# Meeting a Loop Phenylalanine: Mutations in a Minibinder Against YtxJ

The most distinctive feature of this site is a phenylalanine in a target loop. The starting binder gathered several side chains around it, from two of its helices. The target was the bacillithiol system redox-active protein YtxJ, and the binder was a small helical protein.

Target sequence: MSDRVVRLTGLSALDEVIASSSERPVFVYKHSTVCPVSARAADQYHDFADDFADVDEDMDTDPSTPLFTQVMVIENRDLSNEIESRLGIRHESPQLLLLRDGKVTWHASHFSISGKSIKSALED

Starting binder sequence: LVRELMDRLRNTDERAIIYTLAFTTWGIIERMLARAGGAERRRLEALKEEFIRLANEQVRKFDP

That phenylalanine is the target's Phe111. In the starting model, the binder's Ala22, Phe23 and Trp26 on helix 2 and Ile52 and Ala55 on helix 3 all touched it. Phe23 also reached the target's Pro36, Val37 and Arg40, while Tyr19 covered Pro36 and Val37. Farther along helix 3, Asn56 hydrogen-bonded around Phe111 and Ser112, and Arg60 formed a salt bridge with the target's Glu92. The binder's tail, Asp63 and Pro64, lay against the loops around Ser32 and Ser93.

No laboratory measurements were used: the structures and the binding outcomes alike were computational predictions. Each design placed one mutation in the template, meaning the best-ranked binder so far. A mutation was carried forward only if it was predicted to improve binding.

## Phenylalanine 62 to tryptophan

If the template was edited by phenylalanine 62 to tryptophan, it was predicted to bind the target far less strongly, so the template stayed as it was. Phe62, near the end of helix 3, had made no lasting contact with the target, yet the variant gave no dependable model of the complex. The contacts do not explain this. Tryptophan's extra bulk may have disturbed the neighboring tail, but that is only an inference.

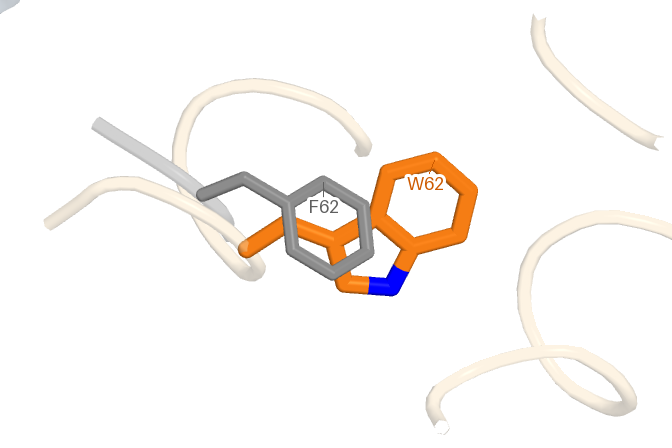
Phenylalanine 62 to tryptophan, with the old side chain in gray and the new one in orange; no target residue, which would be blue, is close enough to be drawn. Only one of the repeated predictions is pictured each time, with dashes for its possible hydrogen bonds; a bond that most other predictions lack is treated as absent in the text.

## Aspartate 63 to leucine

It seemed that aspartate 63 to leucine, when placed in the template, was highly unfavorable to predicted binding, and it was not kept. The Asp63 side chain had hydrogen-bonded to the target's His110 and to the backbone of Ser93, despite sitting near the like-charged Glu92. With leucine, the model no longer placed the binder reliably. Leucine cannot form hydrogen bonds through its side chain, which probably contributed.

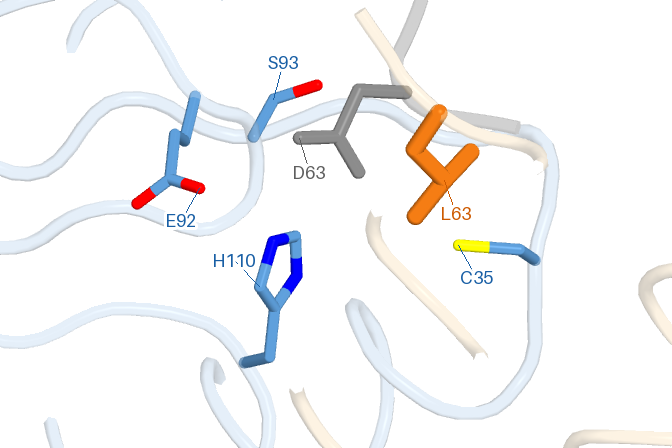
Aspartate 63 to leucine, near the target's Cys35, Glu92, Ser93 and His110.

## Alanine 22 to serine

Of the two, the template and the alanine 22 to serine variant, the better predicted binder was neither; the template was retained. Ala22, on helix 2, touched Phe111, and Ser22 did the same. Elsewhere, the binder's Arg60 no longer sat near the like-charged Arg90 of the target, with no evident effect on the ranking. Serine is only slightly larger than alanine, which may be why the contact survived.

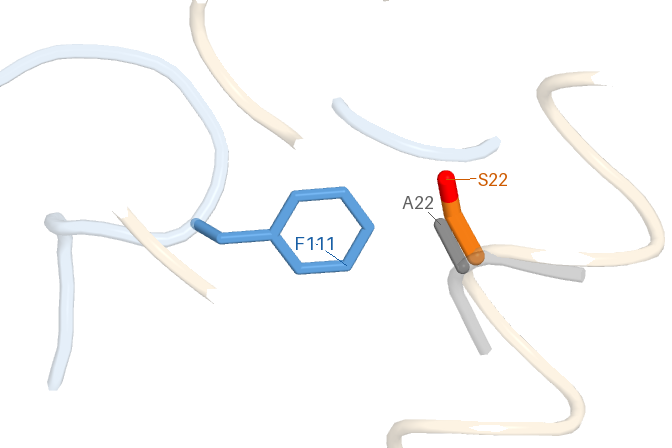
Alanine 22 to serine, beside the target's Phe111.

## Isoleucine 52 to alanine

If the template was edited by isoleucine 52 to alanine, it was predicted to bind about as strongly as before, and isoleucine remained. Ile52, on helix 3, had touched Phe111 and Ser112. The shorter alanine kept the first contact and lost the second. The contact with Ser112 was therefore probably worth little here.

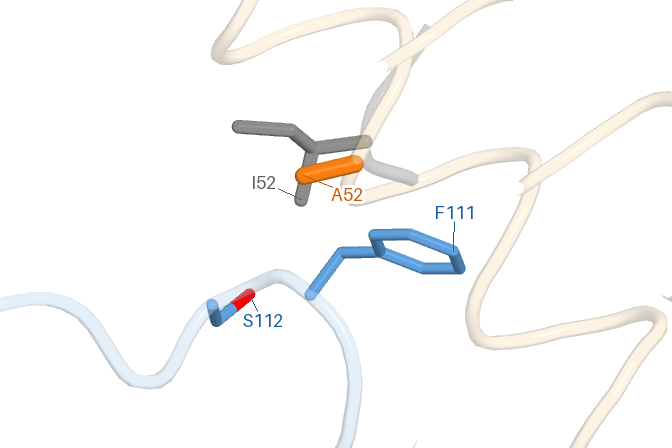
Isoleucine 52 to alanine, with the target's Phe111 and Ser112.

## Alanine 22 to threonine

It seemed that alanine 22 to threonine, when placed in the template, was roughly inconsequential for predicted binding, and alanine was kept. Thr22 still rested against Phe111. Like serine, threonine is a small side chain, so the site apparently had room for modest additions without rewarding them.

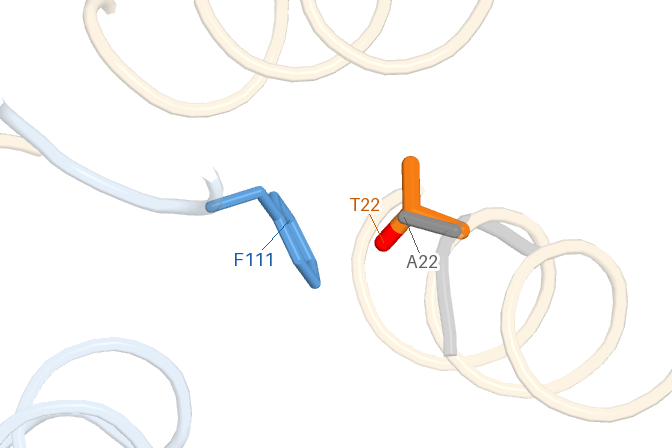
Alanine 22 to threonine, beside the target's Phe111.

## Proline 64 to asparagine

Of the two, the template and the proline 64 to asparagine variant, the better predicted binder was the variant, which became the new template. Pro64, in the tail, had touched Ser32, Val34, Ile74 and Ser93, and its backbone had hydrogen-bonded to His91. Asn64 kept contact with Ser32 and Ile74, and its side chain added a hydrogen bond to Ser32. Its backbone now hydrogen-bonded to Arg77 and Ser93 instead of His91. The polar side chain probably suited this polar edge of the target better than proline's, which cannot hydrogen-bond.

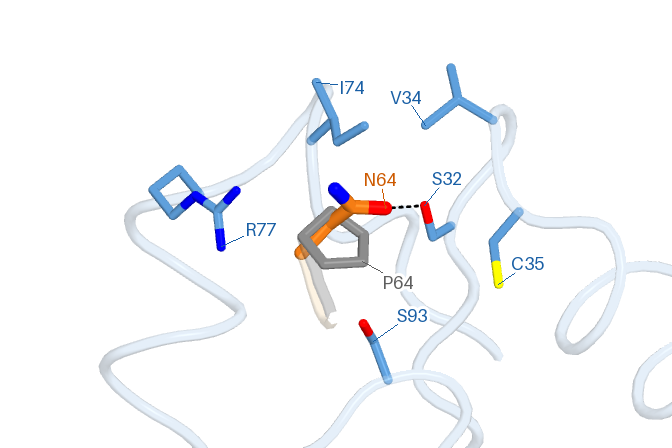
Proline 64 to asparagine, among the target's Ser32, Val34, Cys35, Ile74, Arg77 and Ser93.

## Aspartate 7 to serine

If the template was edited by aspartate 7 to serine, it was predicted to bind about as strongly as before, so aspartate stayed. Residue 7 lies on helix 1 and had no lasting contact with the target before or after the mutation. Its distance from the interface probably explains why losing a negative charge mattered so little.

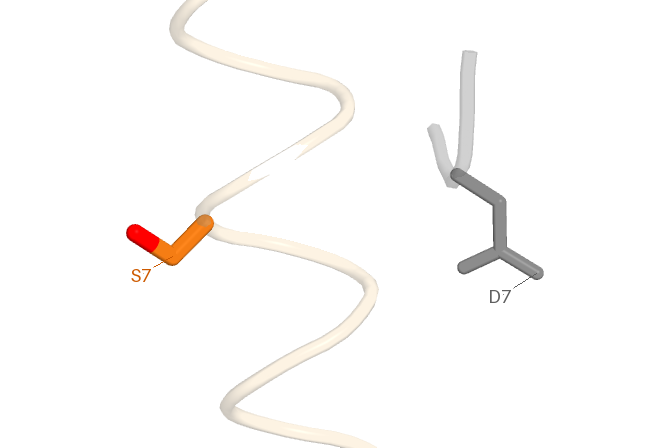
Aspartate 7 to serine, with no target residue close enough to be drawn.

## Aspartate 63 to tyrosine

It seemed that aspartate 63 to tyrosine, when placed in the template, was highly unfavorable to predicted binding, and aspartate was retained. As with leucine, the model lost a trustworthy placement of the binder, so no new contacts could be read from it. Tyrosine can hydrogen-bond, but it is much larger than aspartate and lacks its negative charge. It was probably a poor stand-in for a compact acid bonded to Ser93 and His110.

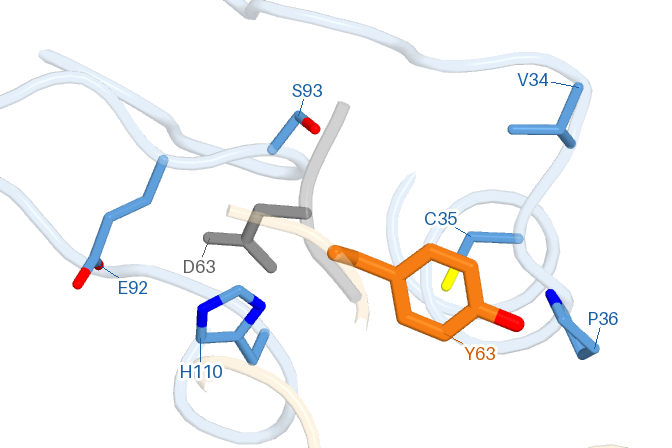
Aspartate 63 to tyrosine, near the target's Val34, Cys35, Pro36, Glu92, Ser93 and His110.

## Tryptophan 26 to leucine

Of the two, the template and the tryptophan 26 to leucine variant, the better predicted binder was the variant, and leucine was carried forward. Trp26, on helix 2, had touched Arg40 and Phe111; Leu26 kept only Phe111. The contact list, being shorter, does not explain the gain. Perhaps the smaller hydrophobic side chain fitted more easily beside Phe111.

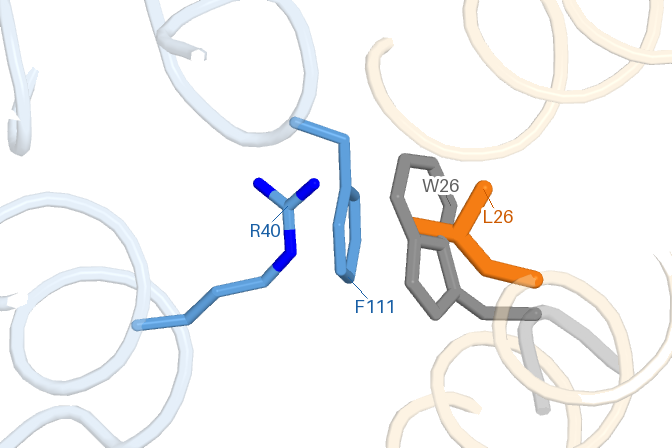
Tryptophan 26 to leucine, with the target's Arg40 and Phe111.

## Valine 59 to threonine

If the template was edited by valine 59 to threonine, it was predicted to bind less strongly, and valine stayed. In this template Val59, on helix 3, lay against Val37, His110 and Phe111. Thr59 lost Val37 and kept only faint contact with the other two. The side chains are similar in size, so threonine's added polarity was the likelier drawback in this largely hydrophobic spot.

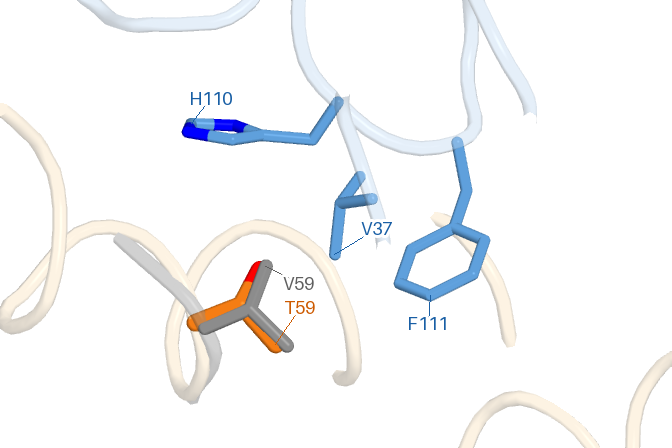
Valine 59 to threonine, with the target's Val37, His110 and Phe111.

## Tyrosine 19 to alanine

It seemed that tyrosine 19 to alanine, when placed in the template, was unfavorable to predicted binding, and tyrosine was kept. Tyr19, on helix 2, had covered Pro36 and Val37. Ala19 made only marginal contact with them and with Phe111, and the binder's Phe23 also lost its hold on Pro36 and Val37. Alanine was probably too small to fill the space.

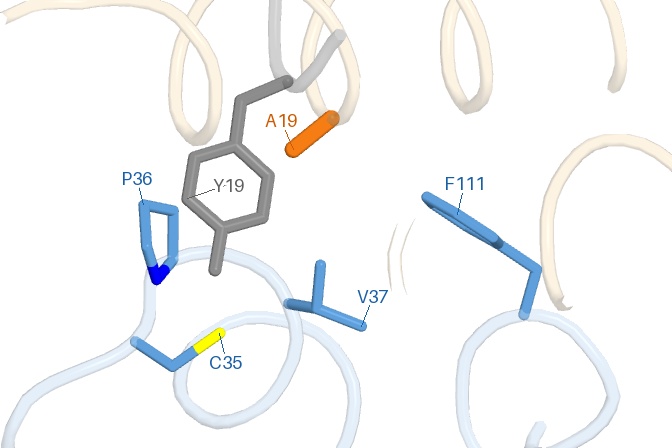
Tyrosine 19 to alanine, with the target's Cys35, Pro36, Val37 and Phe111.

## Asparagine 64 to proline

Of the two, the template and the asparagine 64 to proline variant, the better predicted binder was the template, so asparagine remained. This mutation restored the starting residue, now alongside Leu26. The side-chain hydrogen bond to Ser32 disappeared, and the backbone bonded to His91 again rather than to Arg77 and Ser93. The result agreed with the earlier exchange: asparagine's polar side chain was probably useful here.

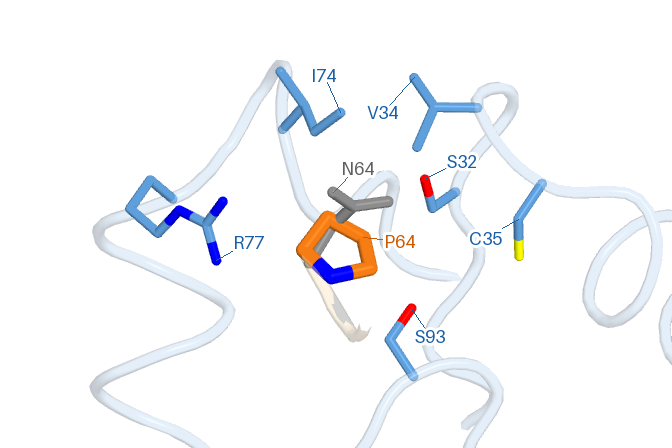
Asparagine 64 to proline, among the target's Ser32, Val34, Cys35, Ile74, Arg77 and Ser93.

## Isoleucine 28 to alanine

If the template was edited by isoleucine 28 to alanine, it was predicted to bind more strongly, and alanine was carried forward. Residue 28, on helix 2, had no lasting target contact with either side chain. The one recorded change was nearby, where Leu26 now also touched Arg40. Any benefit was therefore probably indirect, and the contacts do not establish its cause.

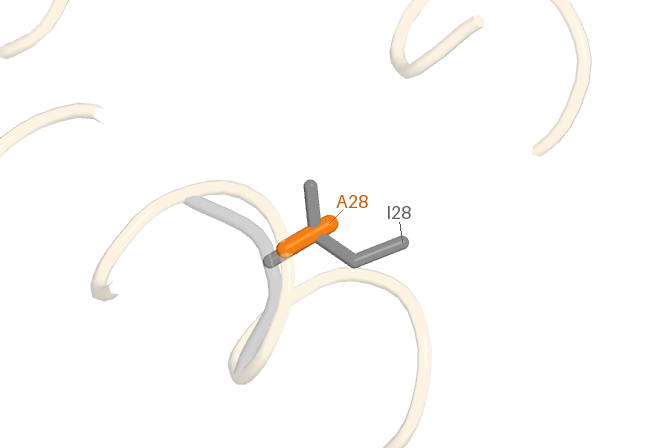
Isoleucine 28 to alanine, with no target residue close enough to be drawn.

## Isoleucine 52 to aspartate

It seemed that isoleucine 52 to aspartate, when placed in the template, was roughly inconsequential for predicted binding, and isoleucine stayed. Asp52 still touched Phe111 but not Ser112. Around it, Phe51 reached Phe111, Asn56 hydrogen-bonded to the backbone of Ser109, and Lys48 came near the like-charged Arg40. These shifts may have offset one another.

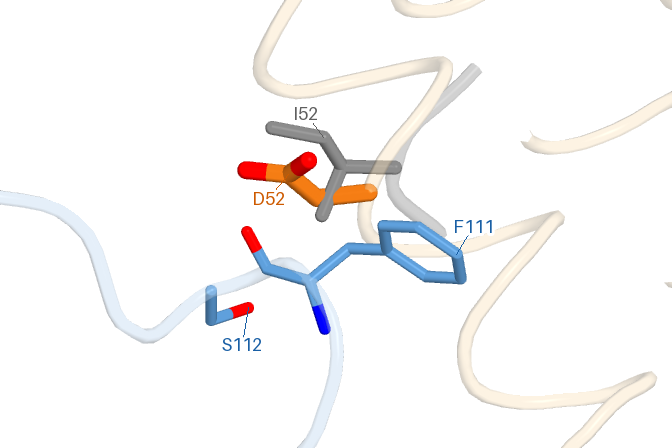
Isoleucine 52 to aspartate, with the target's Phe111 and Ser112.

## Arginine 15 to isoleucine

Of the two, the template and the arginine 15 to isoleucine variant, the better predicted binder was neither, and arginine was retained. Residue 15, on helix 2, made no lasting target contact in either form. A salt bridge did appear between the binder's Glu45 and the target's Lys116, but the ranking hardly moved. That bridge probably added little.

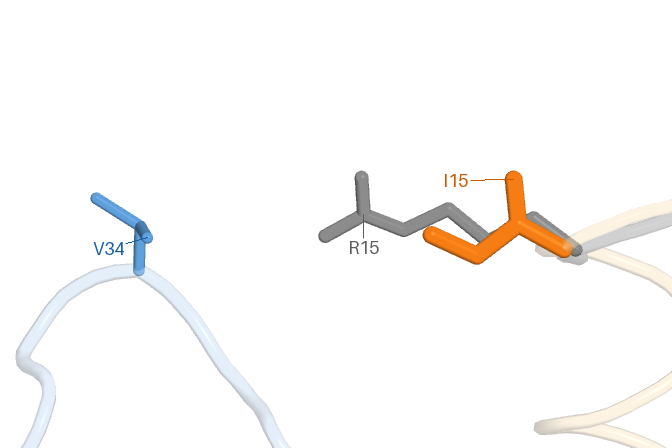
Arginine 15 to isoleucine, with the target's Val34 drawn nearby.

## Phenylalanine 23 to lysine

If the template was edited by phenylalanine 23 to lysine, it was predicted to bind far less strongly, and phenylalanine stayed. Phe23, on helix 2, had joined Pro36, Val37, Arg40 and Phe111 into one contact surface. Lys23 held none of them. A charged, flexible chain was probably a poor replacement for an aromatic ring in this hydrophobic patch.

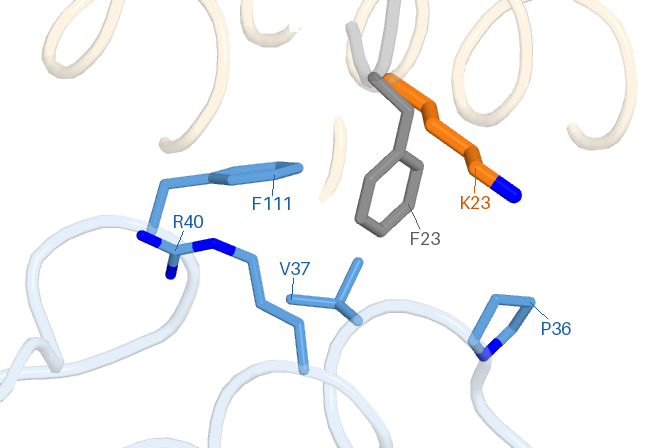
Phenylalanine 23 to lysine, with the target's Pro36, Val37, Arg40 and Phe111.

## The resulting binder

The best-ranked design combined proline 64 to asparagine, tryptophan 26 to leucine and isoleucine 28 to alanine. It was predicted to bind far more strongly than the starting binder, and its modelled interface was confident.

Final binder sequence: LVRELMDRLRNTDERAIIYTLAFTTLGAIERMLARAGGAERRRLEALKEEFIRLANEQVRKFDN

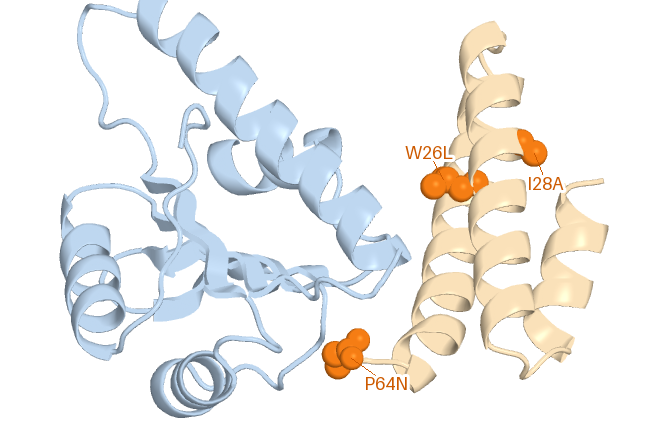
The whole final complex, with the target in pale blue, the binder in pale orange, and the side chains that differ from the start at positions 26, 28 and 64 as orange spheres.

## What this target wants from a binder

The predictions favored a hydrophobic core around the target's Phe111, Pro36 and Val37. Binder position 23 carried much of it and called for a large aromatic side chain, not a charged one. Position 19 needed more bulk than alanine, and position 59 favored valine over the more polar threonine. At position 26, leucine was favored over tryptophan, a reminder that a larger side chain is not always better.

At the tail, the predictions favored polar precision. Aspartate 63 outranked both leucine and tyrosine by a wide margin, in keeping with its hydrogen bonds to His110 and Ser93. Asparagine 64 beat proline in both directions of the exchange, probably helped by its bond to Ser32.

Other positions were forgiving. Position 22 accepted alanine, serine or threonine, and position 52 accepted isoleucine, alanine or aspartate, with little predicted change. The single substitutions at positions 7 and 15, away from the interface, were similarly neutral. Lack of contact did not guarantee neutrality, though: tryptophan at position 62 was strongly disfavored and alanine at position 28 was favored, both for reasons the contacts leave open.